This is a lesson in reading a protein surface, worked through on a DUF982 domain-containing protein from the Rhizobium/Agrobacterium group. The sequence used may be only one domain of it.

Target sequence: MTDEKPWKRPLTIAIGSVKYVVKSARDAAWLLADKWPVLTGDAFVRALKACAAVMEGKRGGGHARQALIAAARDANLQIEG

The partner is a nanobody, a single antibody domain that reaches its target mainly through three loops, CDR1, CDR2 and CDR3. Its residues are numbered sequentially along the chain shown, not by an antibody scheme.

Starting nanobody: DVQLVESGGGLVQPGGSLRLSCAASGRTSSIVTMGWFRQAPGKEREFVVAILGDVAFSDAVSLEGRFTISRDNAKNTVYLQINSLRPEDTAVYYCASRPRGTGGDILPPESYNYWGQGTLVTVSS

A model of the two together, with the target as the first chain:
């Protein structure tokens, strides 16, 4: 059972023709592992680690949100929110 | 076209530890998510822990951090380290996987395409 709360401001990230709504570090970890256009690189790895840190209670949810934004920018993905 | 084989189950005493192994073979290059589930007698199969890429994910406040997943990519093997074993941990433990692109939550067993045969862990009372 996780106590992770949804982000107050969800992100929408376009990957291919699909827009994904990301509401938490758990959602972000899924998107990174499942749909991300690259599976290597510093920004990608940092985003996964940030998600794990939030899910373990070591960081606040904004940490993962910020890292996901950085990974999306590195991958040239459109971000809303 | 992916085969999963669990090993490492057995009879242990309370407070003991076990390491379960799950060896993957076949078309393993598409697998990003591997997980462990367990099913105690009379209960539904429940999520224990998963690894997404190289990052462990656990919904395990109720498991009190006693369950740790790790991955050896060179051997295509995932491990479940179980510490401080209790009688209520007695169950058949299943390894499961799903290919990249499946999407959705990792908690439901229905989200996994490939399953091992299970390995029985018995903790004496």
């Amino acid at each position: 059972m996780t106590d992770e709360k949804p982000w107050k401001r969800p992100l929408t990230i376009a990957i291919g023709s699909v827009k994904y709504v990301v509401k938490s570090a758990r959602d972000a970890a899924w998107l990174l592992a499942d749909k991300w256009p690259v599976l290597t690189g510093d920004a990608f790895v940092r985003a996964l680690k940030a998600c794990a840190a939030v899910m373990e209670g070591k960081r606040g949810g904004g940490h993962a949100r910020q890292a996901l934004i950085a990974a999306a920018r590195d991958a040239n993905l459109q971000i809303e929110g | 076209d992916v085969q999963l084989v669990e090993s490492g189950g057995g009879l242990v005493q309370p407070g003991g530890s076990l390491r379960l192994s799950c060896a993957a073979s076949g078309r393993t290059s598409s697998i990003v998510t591997m997980g462990w589930f367990r099913q105690a007698p009379g209960k539904e199969r429940e999520f224990v822990v998963a690894i997404l890429g190289d990052v462990a994910f656990s919904d395990a406040v109720s498991l009190e951090g006693r369950f740790t997943i790790s991955r050896d990519n060179a051997k295509n093997t995932v491990y479940l380290q179980i510490n401080s074993l209790r009688p209520e941990d007695t169950a058949v433990y299943y390894c499961a996987s799903r290919p990249r692109g499946t999407g959705g939550d990792i908690l439901p067993p229905e989200s996994y395409n490939y399953w091992g045969q299970g390995t029985l862990v018995t903790v004496s009372s």

What does the site look like? Much of it is helical and oily, with A29, W30, A33, L48, A52 and M55 of the target on offer. Charges sit among them: R26 and K35 are positive, D34 and E56 negative. The loops add M1, T2, W36, P37 and L39.

How does the starting nanobody hold on? In CDR2, L52 lies against the target's A29 and A33, V55 against L48, and F57 against M55, while D59 meets M1 and T2. In CDR3, R100 rests on D34 and L39, G101, T102 and G103 use their backbones to hydrogen-bond D34, and D105 forms a salt bridge with R26, which L107 also touches.

Every structure here is computed, and every effect on binding comes from a structure model's scoring of the interface, not from an experiment. Each round tests mutations on the incumbent, the best design so far.

## Round 1: R100W and I106D

Is the pair R100W and I106D an upgrade? Both positions are in CDR3. The binder's R100 packs on the target's D34 and L39, and its side chain hydrogen-bonds the backbone of D34 and W36. I106 only just reaches W30.

Prediction: No, a downgrade. The incumbent stays. The model finds no reliable placement for either new side chain. A likely reason is that tryptophan lacks the positive charge that suits D34, though the pair cannot be split.

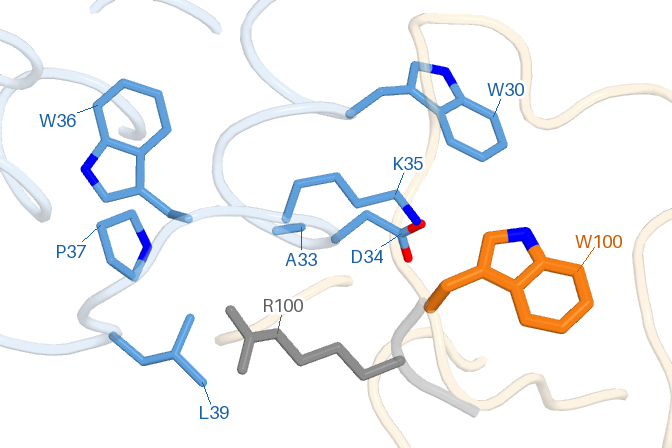
R100W, with the old side chain in gray, the new one in orange and the target's D34, W36 and L39 among the residues in blue, the variant laid onto the earlier design's pose. Dashes in these pictures mark polar contacts in a single prediction; some don't hold up in repeat predictions, and the text doesn't count them.

## Round 2: G53K and S58Y

Would G53K and S58Y be a gain or a loss for binding to the target? Both lie in CDR2, and neither G53 nor S58 has a lasting contact with the target.

Prediction: A gain, and a large one. Both mutations are carried forward in a new incumbent. K53 now packs on the target's L39. Y58 packs on E56, and its backbone hydrogen-bonds the same residue. Elsewhere, V32 gains contact with L39 and L52 with L48. The likely reason is size: two larger side chains reach a surface that glycine and serine leave uncovered. The round doesn't show which matters more.

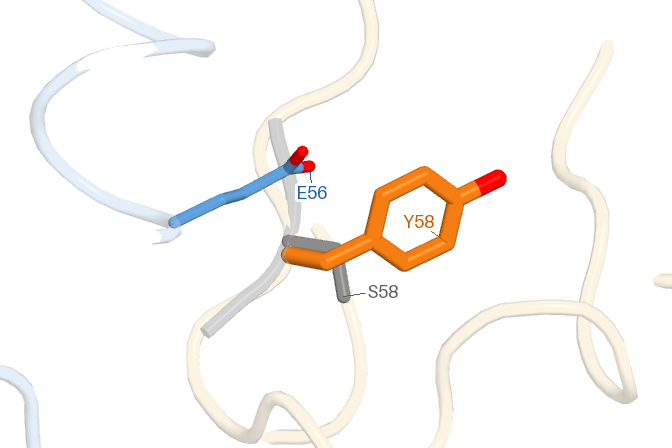
S58Y beside the target's E56, with the old binder laid onto the new pose.

## Round 3: A56L and G104A

How is the thermodynamic favourability of binding affected by A56L and G104A? In CDR2, A56 comes just within reach of the target's A52 and E56. In CDR3, G104 does the same with W30.

Prediction: It goes down, by a lot, and the incumbent is kept. Neither L56 nor A104 can be placed with confidence. Both replacements are larger, so crowding is a reasonable inference, but nothing here says which one does the harm.

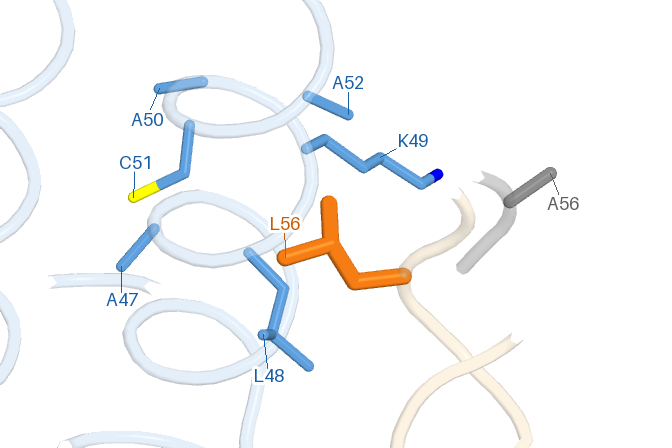
A56L near the target's L48 and A52, with the variant laid onto the earlier design's pose.

## Round 4: R100S and L107I

Should we expect R100S and L107I to leave binding to the target intact, or change it? R100 still packs on D34 and L39 and hydrogen-bonds the backbone of D34 and W36. Its CDR3 neighbor L107 packs on the target's M1 and R26.

Prediction: Change it, much for the worse. The mutations are dropped. The model settles on no dependable position for S100 or I107. Serine is short and uncharged, so it probably cannot replace arginine beside D34. The part played by L107I remains unknown.

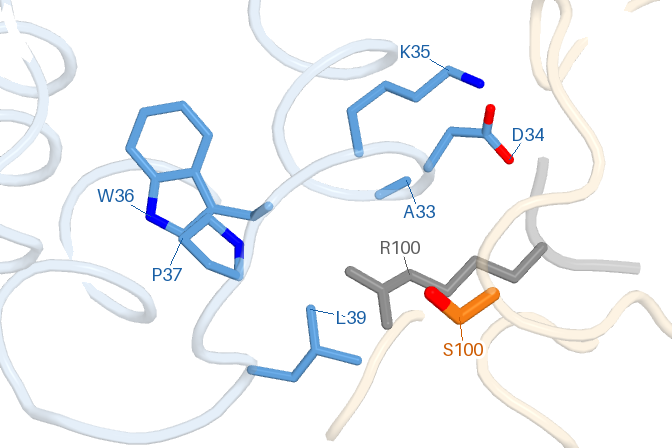
R100S near the target's D34, W36 and L39.

## Round 5: Y58N and R100N

Would Y58N and R100N help or hurt the interaction with the target? Y58 packs on E56 and hydrogen-bonds it through the backbone. R100 has the same contacts with D34, W36 and L39 as before.

Prediction: Hurt, and badly, so the incumbent stands. Neither asparagine gets a trustworthy placement. Asparagine is smaller than tyrosine and, unlike arginine, carries no charge, so both sites plausibly lose something. Their shares can't be separated.

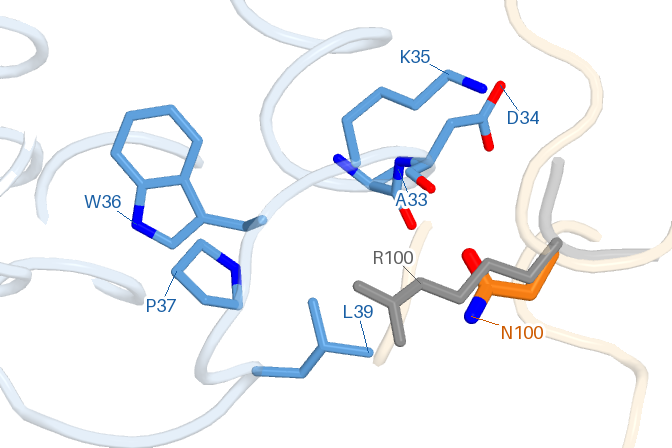
R100N near the target's D34, W36 and L39.

## Round 6: Y58F and D105Q

Are Y58F and D105Q an upgrade? Y58 covers E56 and hydrogen-bonds it through its backbone, while D105 in CDR3 holds the target's R26 in a salt bridge.

Prediction: No, a downgrade, and neither mutation is kept. F58 still packs on E56, but the backbone hydrogen bond is gone. Q105 rests on R26 and hydrogen-bonds D27. Contacts also vanish elsewhere: V32 and K53 with L39, and L52 with A29. A likely factor is that neutral glutamine cannot keep the salt bridge to R26.

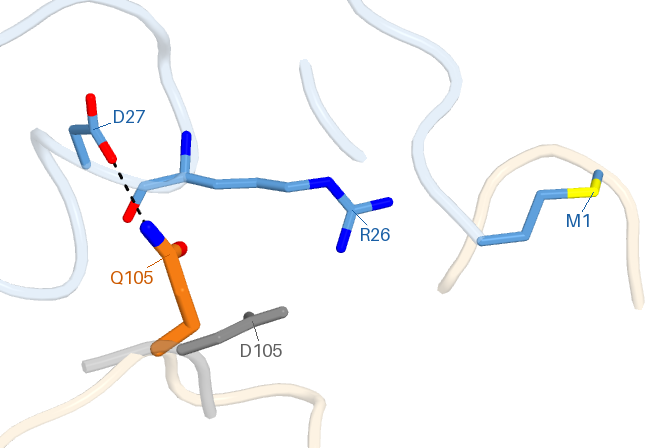
D105Q beside the target's M1, R26 and D27.

## Round 7: P108L

Would P108L, alone, be a gain or a loss for binding to the target? P108 sits late in CDR3 and makes no lasting contact with the target.

Prediction: A loss, and the incumbent keeps proline. L108 makes no lasting contact either, while its neighbor L107 picks up the target's M55. The contacts do not explain this result: one is gained, none is seen to go, and the design still falls.

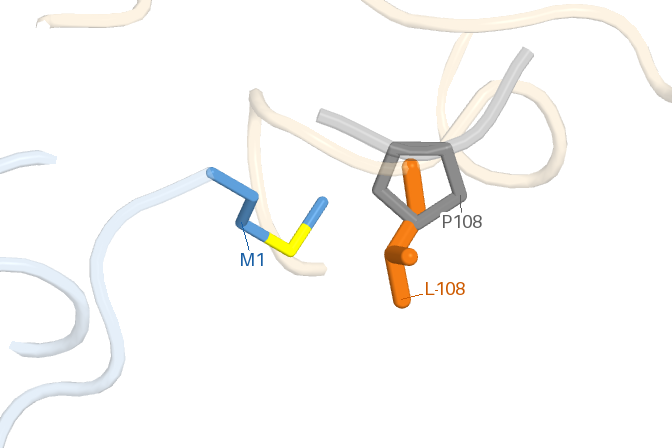
P108L, with the target's M1 nearby.

## Round 8: F57I

How is the thermodynamic favourability of binding affected by F57I? F57, in CDR2, now packs on five target residues: A29, L48, C51, A52 and M55.

Prediction: It goes up, by a wide margin, and F57I joins the incumbent. I57 touches fewer residues, only A52 and M55. In CDR3, the backbone of G101 gains hydrogen bonds with D34 and K35, while R100 gives up its bond to the backbone of D34 and keeps the one to W36. Isoleucine is still oily, which suits A52 and M55, and its smaller size may let the loops settle better. That last step is inference; the count of contacts at this position would not have suggested it.

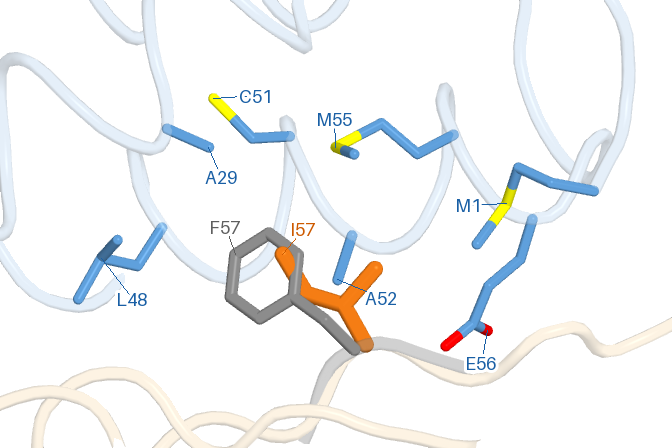
F57I among the target's L48, C51, A52 and M55.

## Round 9: A56V

Should we expect A56V to leave binding to the target intact, or change it? A56 is next to the new I57 and makes only slight contact with the target's A52 and E56.

Prediction: Change it, strongly for the worse. Alanine stays. The model has no firm position for V56. Valine is only a little larger, so the likely inference is that this spot has scant room, which also fits the earlier fall of the pair containing A56L.

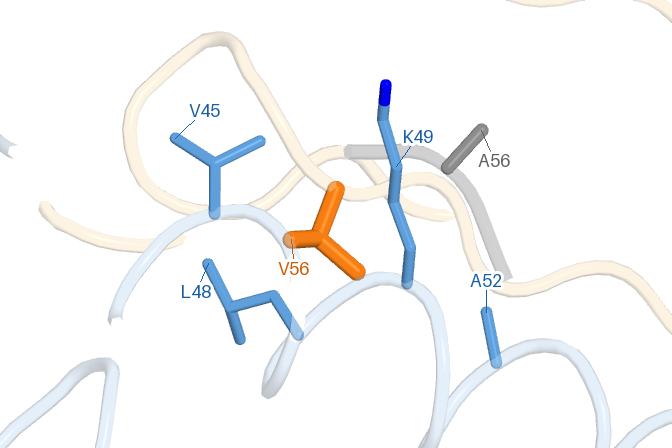
A56V near the target's L48 and A52, with the variant laid onto the earlier design's pose.

## Round 10: Y58I and L107N

Would Y58I and L107N help or hurt the interaction with the target? Y58 packs on E56 and hydrogen-bonds it through the backbone. L107 now lies against M1, R26 and M55.

Prediction: Hurt, severely, and the incumbent is unchanged. Neither replacement is placed reliably. Polar asparagine is probably a poor match for M1 and M55, but polarity can't be the whole story at 107, since oily L107I also sat in a losing pair.

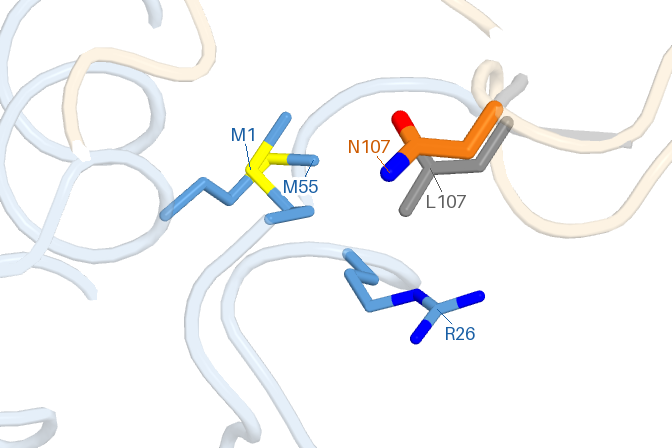
L107N near the target's M1, R26 and M55, with the variant laid onto the earlier design's pose.

## Round 11: D59S

Is D59S an upgrade? At the end of CDR2, the side chain of D59 hydrogen-bonds the backbone of the target's M1.

Prediction: No, a steep downgrade, so aspartate remains. S59 comes near M1 but no longer forms the hydrogen bond. I57 gains contact with M1 and L63 with E56, while Y58 lets go of E56. The lost hydrogen bond is the likely reason, and this time no second mutation clouds the reading.

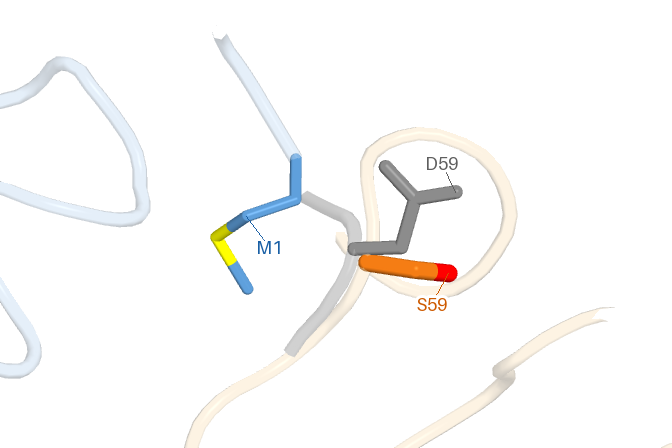
D59S beside the target's M1.

## Round 12: V55W and G101K

Would V55W and G101K be a gain or a loss for binding to the target? V55, in CDR2, packs on L48 and K49. G101, in CDR3, hydrogen-bonds D34 and K35 through its backbone.

Prediction: A heavy loss, with nothing carried forward. Neither W55 nor K101 has a dependable placement. Both are far bulkier than what they replace, so crowding is a fair inference, at one site or both.

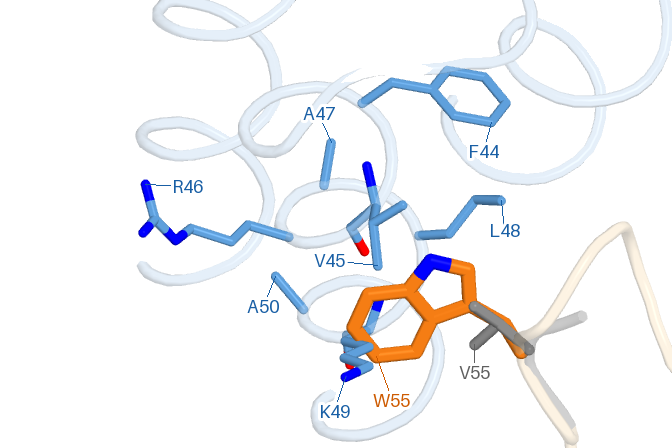
V55W near the target's V45, L48 and K49, with the variant laid onto the earlier design's pose.

## Round 13: R98N and G104L

How is the thermodynamic favourability of binding affected by R98N and G104L? R98, early in CDR3, forms a salt bridge with the target's D34. G104 is close to W30 but hardly in contact.

Prediction: It goes down sharply, and the incumbent survives. The model is unsure where N98 and L104 lie. Asparagine has no charge with which to answer D34, a likely cost, though G104L may add its own.

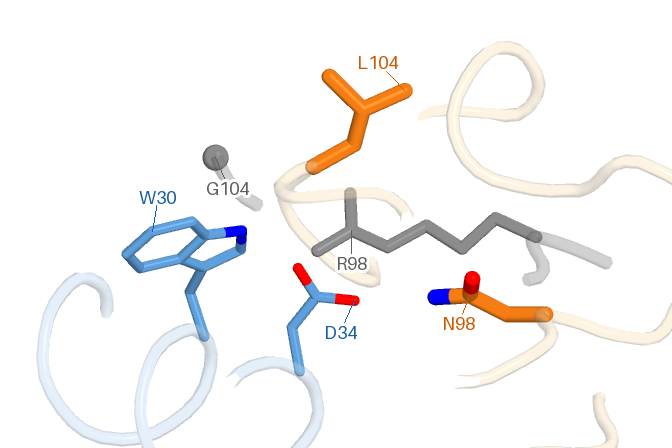
R98N and G104L, near the target's D34 and W30.

## Round 14: T33V and G104R

Should we expect T33V and G104R to leave binding to the target intact, or change it? The binder's T33, in CDR1, grazes the target's A33 and D34, and G104 again sits by W30.

Prediction: Change it, greatly for the worse. Both mutations are discarded. Neither V33 nor R104 is placed with any certainty. The old contacts are so slight that they don't explain the size of the fall.

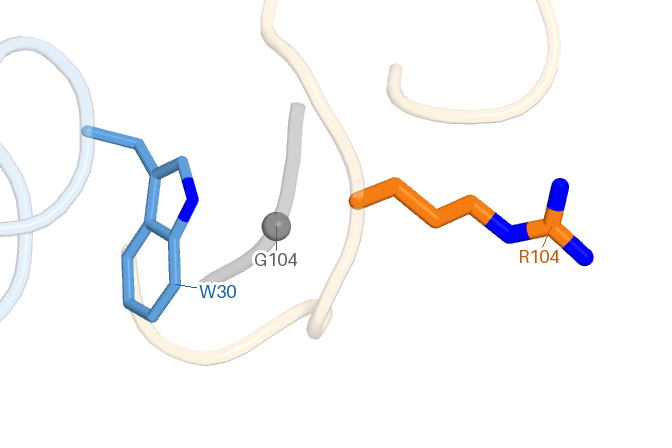
G104R near the target's W30, with the variant laid onto the earlier design's pose.

## Round 15: D59P and G101N

Would D59P and G101N help or hurt the interaction with the target? D59 hydrogen-bonds the backbone of M1, and G101 uses its own backbone to hold D34 and K35.

Prediction: Hurt, by a large margin, so the incumbent stays. P59 is left with only marginal contact with M1. N101 keeps hydrogen bonds to D34 and K35, and the backbone of T102 adds one to D34, but I106 loses M55. Proline's side chain cannot hydrogen-bond, so the lost link to M1 is again a likely cause.

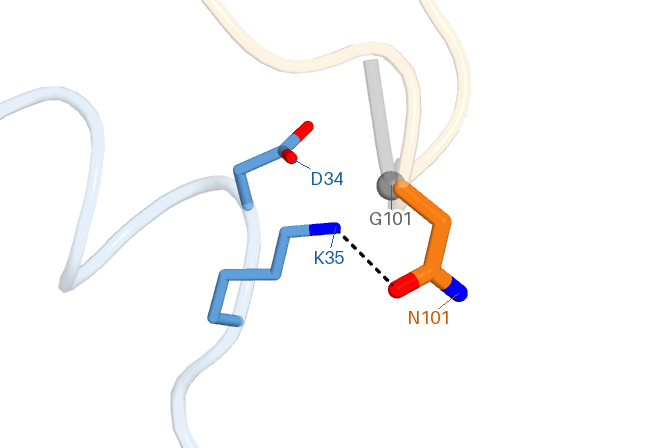
G101N beside the target's D34 and K35.

## Round 16: D59E and D105G

Are D59E and D105G an upgrade? D59 holds the backbone of M1, and D105 pairs with R26.

Prediction: No, a marked downgrade, and both aspartates stay. E59 and G105 lack a credible placement. Glycine has no side chain to pair with R26, a probable loss. Glutamate keeps the charge but is longer, and its effect can't be isolated.

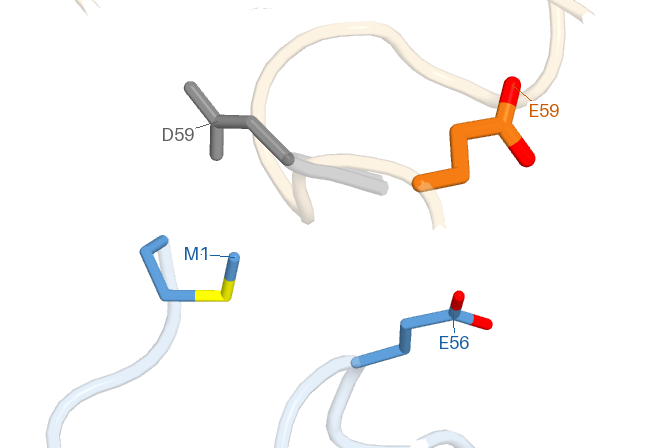
D59E near the target's M1 and E56, with the variant laid onto the earlier design's pose.

## Round 17: V32M and I106F

Would V32M and I106F be a gain or a loss for binding to the target? V32, in CDR1, packs on the target's A33 and L39. I106 packs on W30 and M55.

Prediction: A loss, again a large one, and the incumbent holds. M32 keeps L39 but not A33. F106 keeps W30 and M55 and adds A29. Meanwhile, G101 loses its backbone hydrogen bonds to D34 and K35. That loss may outweigh the extra oily contact, though which mutation causes it is unclear.

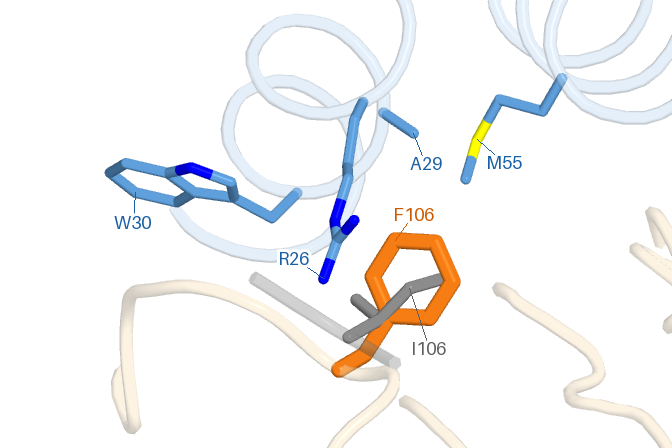
I106F among the target's A29, W30 and M55.

## Round 18: V55I and D105Y

How is the thermodynamic favourability of binding affected by V55I and D105Y? V55 packs on L48 and K49, and D105 keeps its salt bridge with R26.

Prediction: It goes down, far down, and neither mutation is adopted. I55 and Y105 both lack a settled position. Tyrosine lacks aspartate's negative charge, so losing the pairing with R26 is a likely part of it. V55I can't be judged separately.

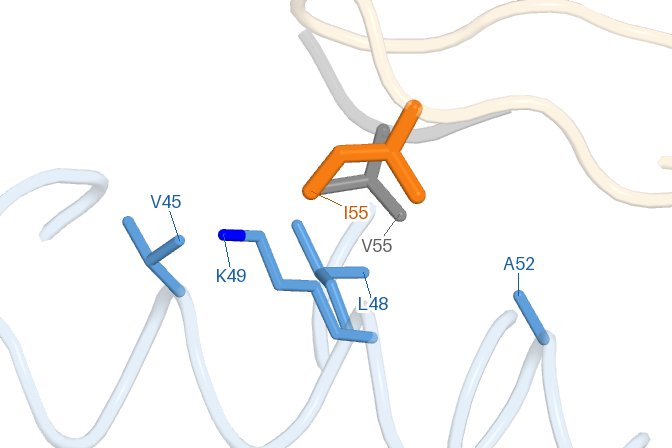
V55I near the target's V45, L48, K49 and A52.

## Round 19: D59S and L107Y

Should we expect D59S and L107Y to leave binding to the target intact, or change it? D59 still hydrogen-bonds the backbone of M1, and L107 packs on M1, R26 and M55.

Prediction: Change it, much for the worse, and the incumbent is kept. Y107 touches the same three residues as leucine, but S59 merely skims M1. V32 loses L39, R98 loses its salt bridge with D34, and the hydrogen bonds to D34 from G101 and T102 rearrange. D59S falls just as clearly on its own, so it probably contributes here; L107Y stays unresolved.

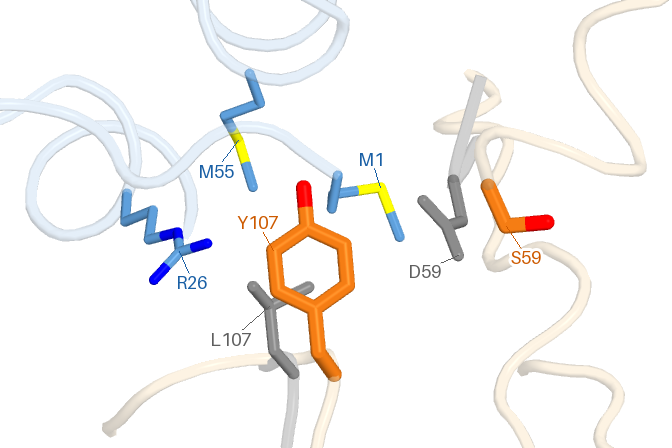
D59S and L107Y near the target's M1, R26 and M55.

## What this target wants

The best design carries three mutations from the start, G53K, S58Y and F57I, and is predicted to bind far better than the starting nanobody.

Final nanobody: DVQLVESGGGLVQPGGSLRLSCAASGRTSSIVTMGWFRQAPGKEREFVVAILKDVAIYDAVSLEGRFTISRDNAKNTVYLQINSLRPEDTAVYYCASRPRGTGGDILPPESYNYWGQGTLVTVSS

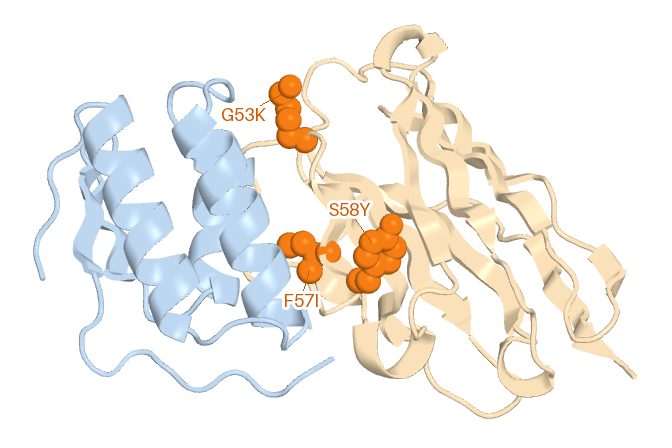
The whole final complex, with the target in pale blue, the binder in pale orange and the side chains that differ from the start as orange spheres.

What do the predictions favor? In CDR2, they favor oily side chains of moderate size against the helices: L52 on A29, A33 and L48, V55 on L48 and K49, and I57 on A52 and M55. Around these, K53 covers L39 and Y58 covers E56. Position 56 is best left small, since A56V falls alone. D59 deserves protection: serine fails there by itself, and proline and glutamate fail in pairs.

In CDR3, they favor matching charge with charge. R98 and R100 face D34, and D105 faces R26; every neutral replacement tried at these positions sits in a losing pair. G101 holds D34 and K35 through its backbone, and changes there or at G104 have appeared only in losing pairs, so caution is wiser than a firm rule. I106 and L107 supply oily contact with W30, M1 and M55, and no replacement tried for either has paid off. P108 is worth keeping, though the contacts don't say why.

What should a designer avoid? Added bulk where the fit is already close, neutral side chains where the target offers a charge, and the belief that more contacts always mean better predicted binding. F57I gains while touching less.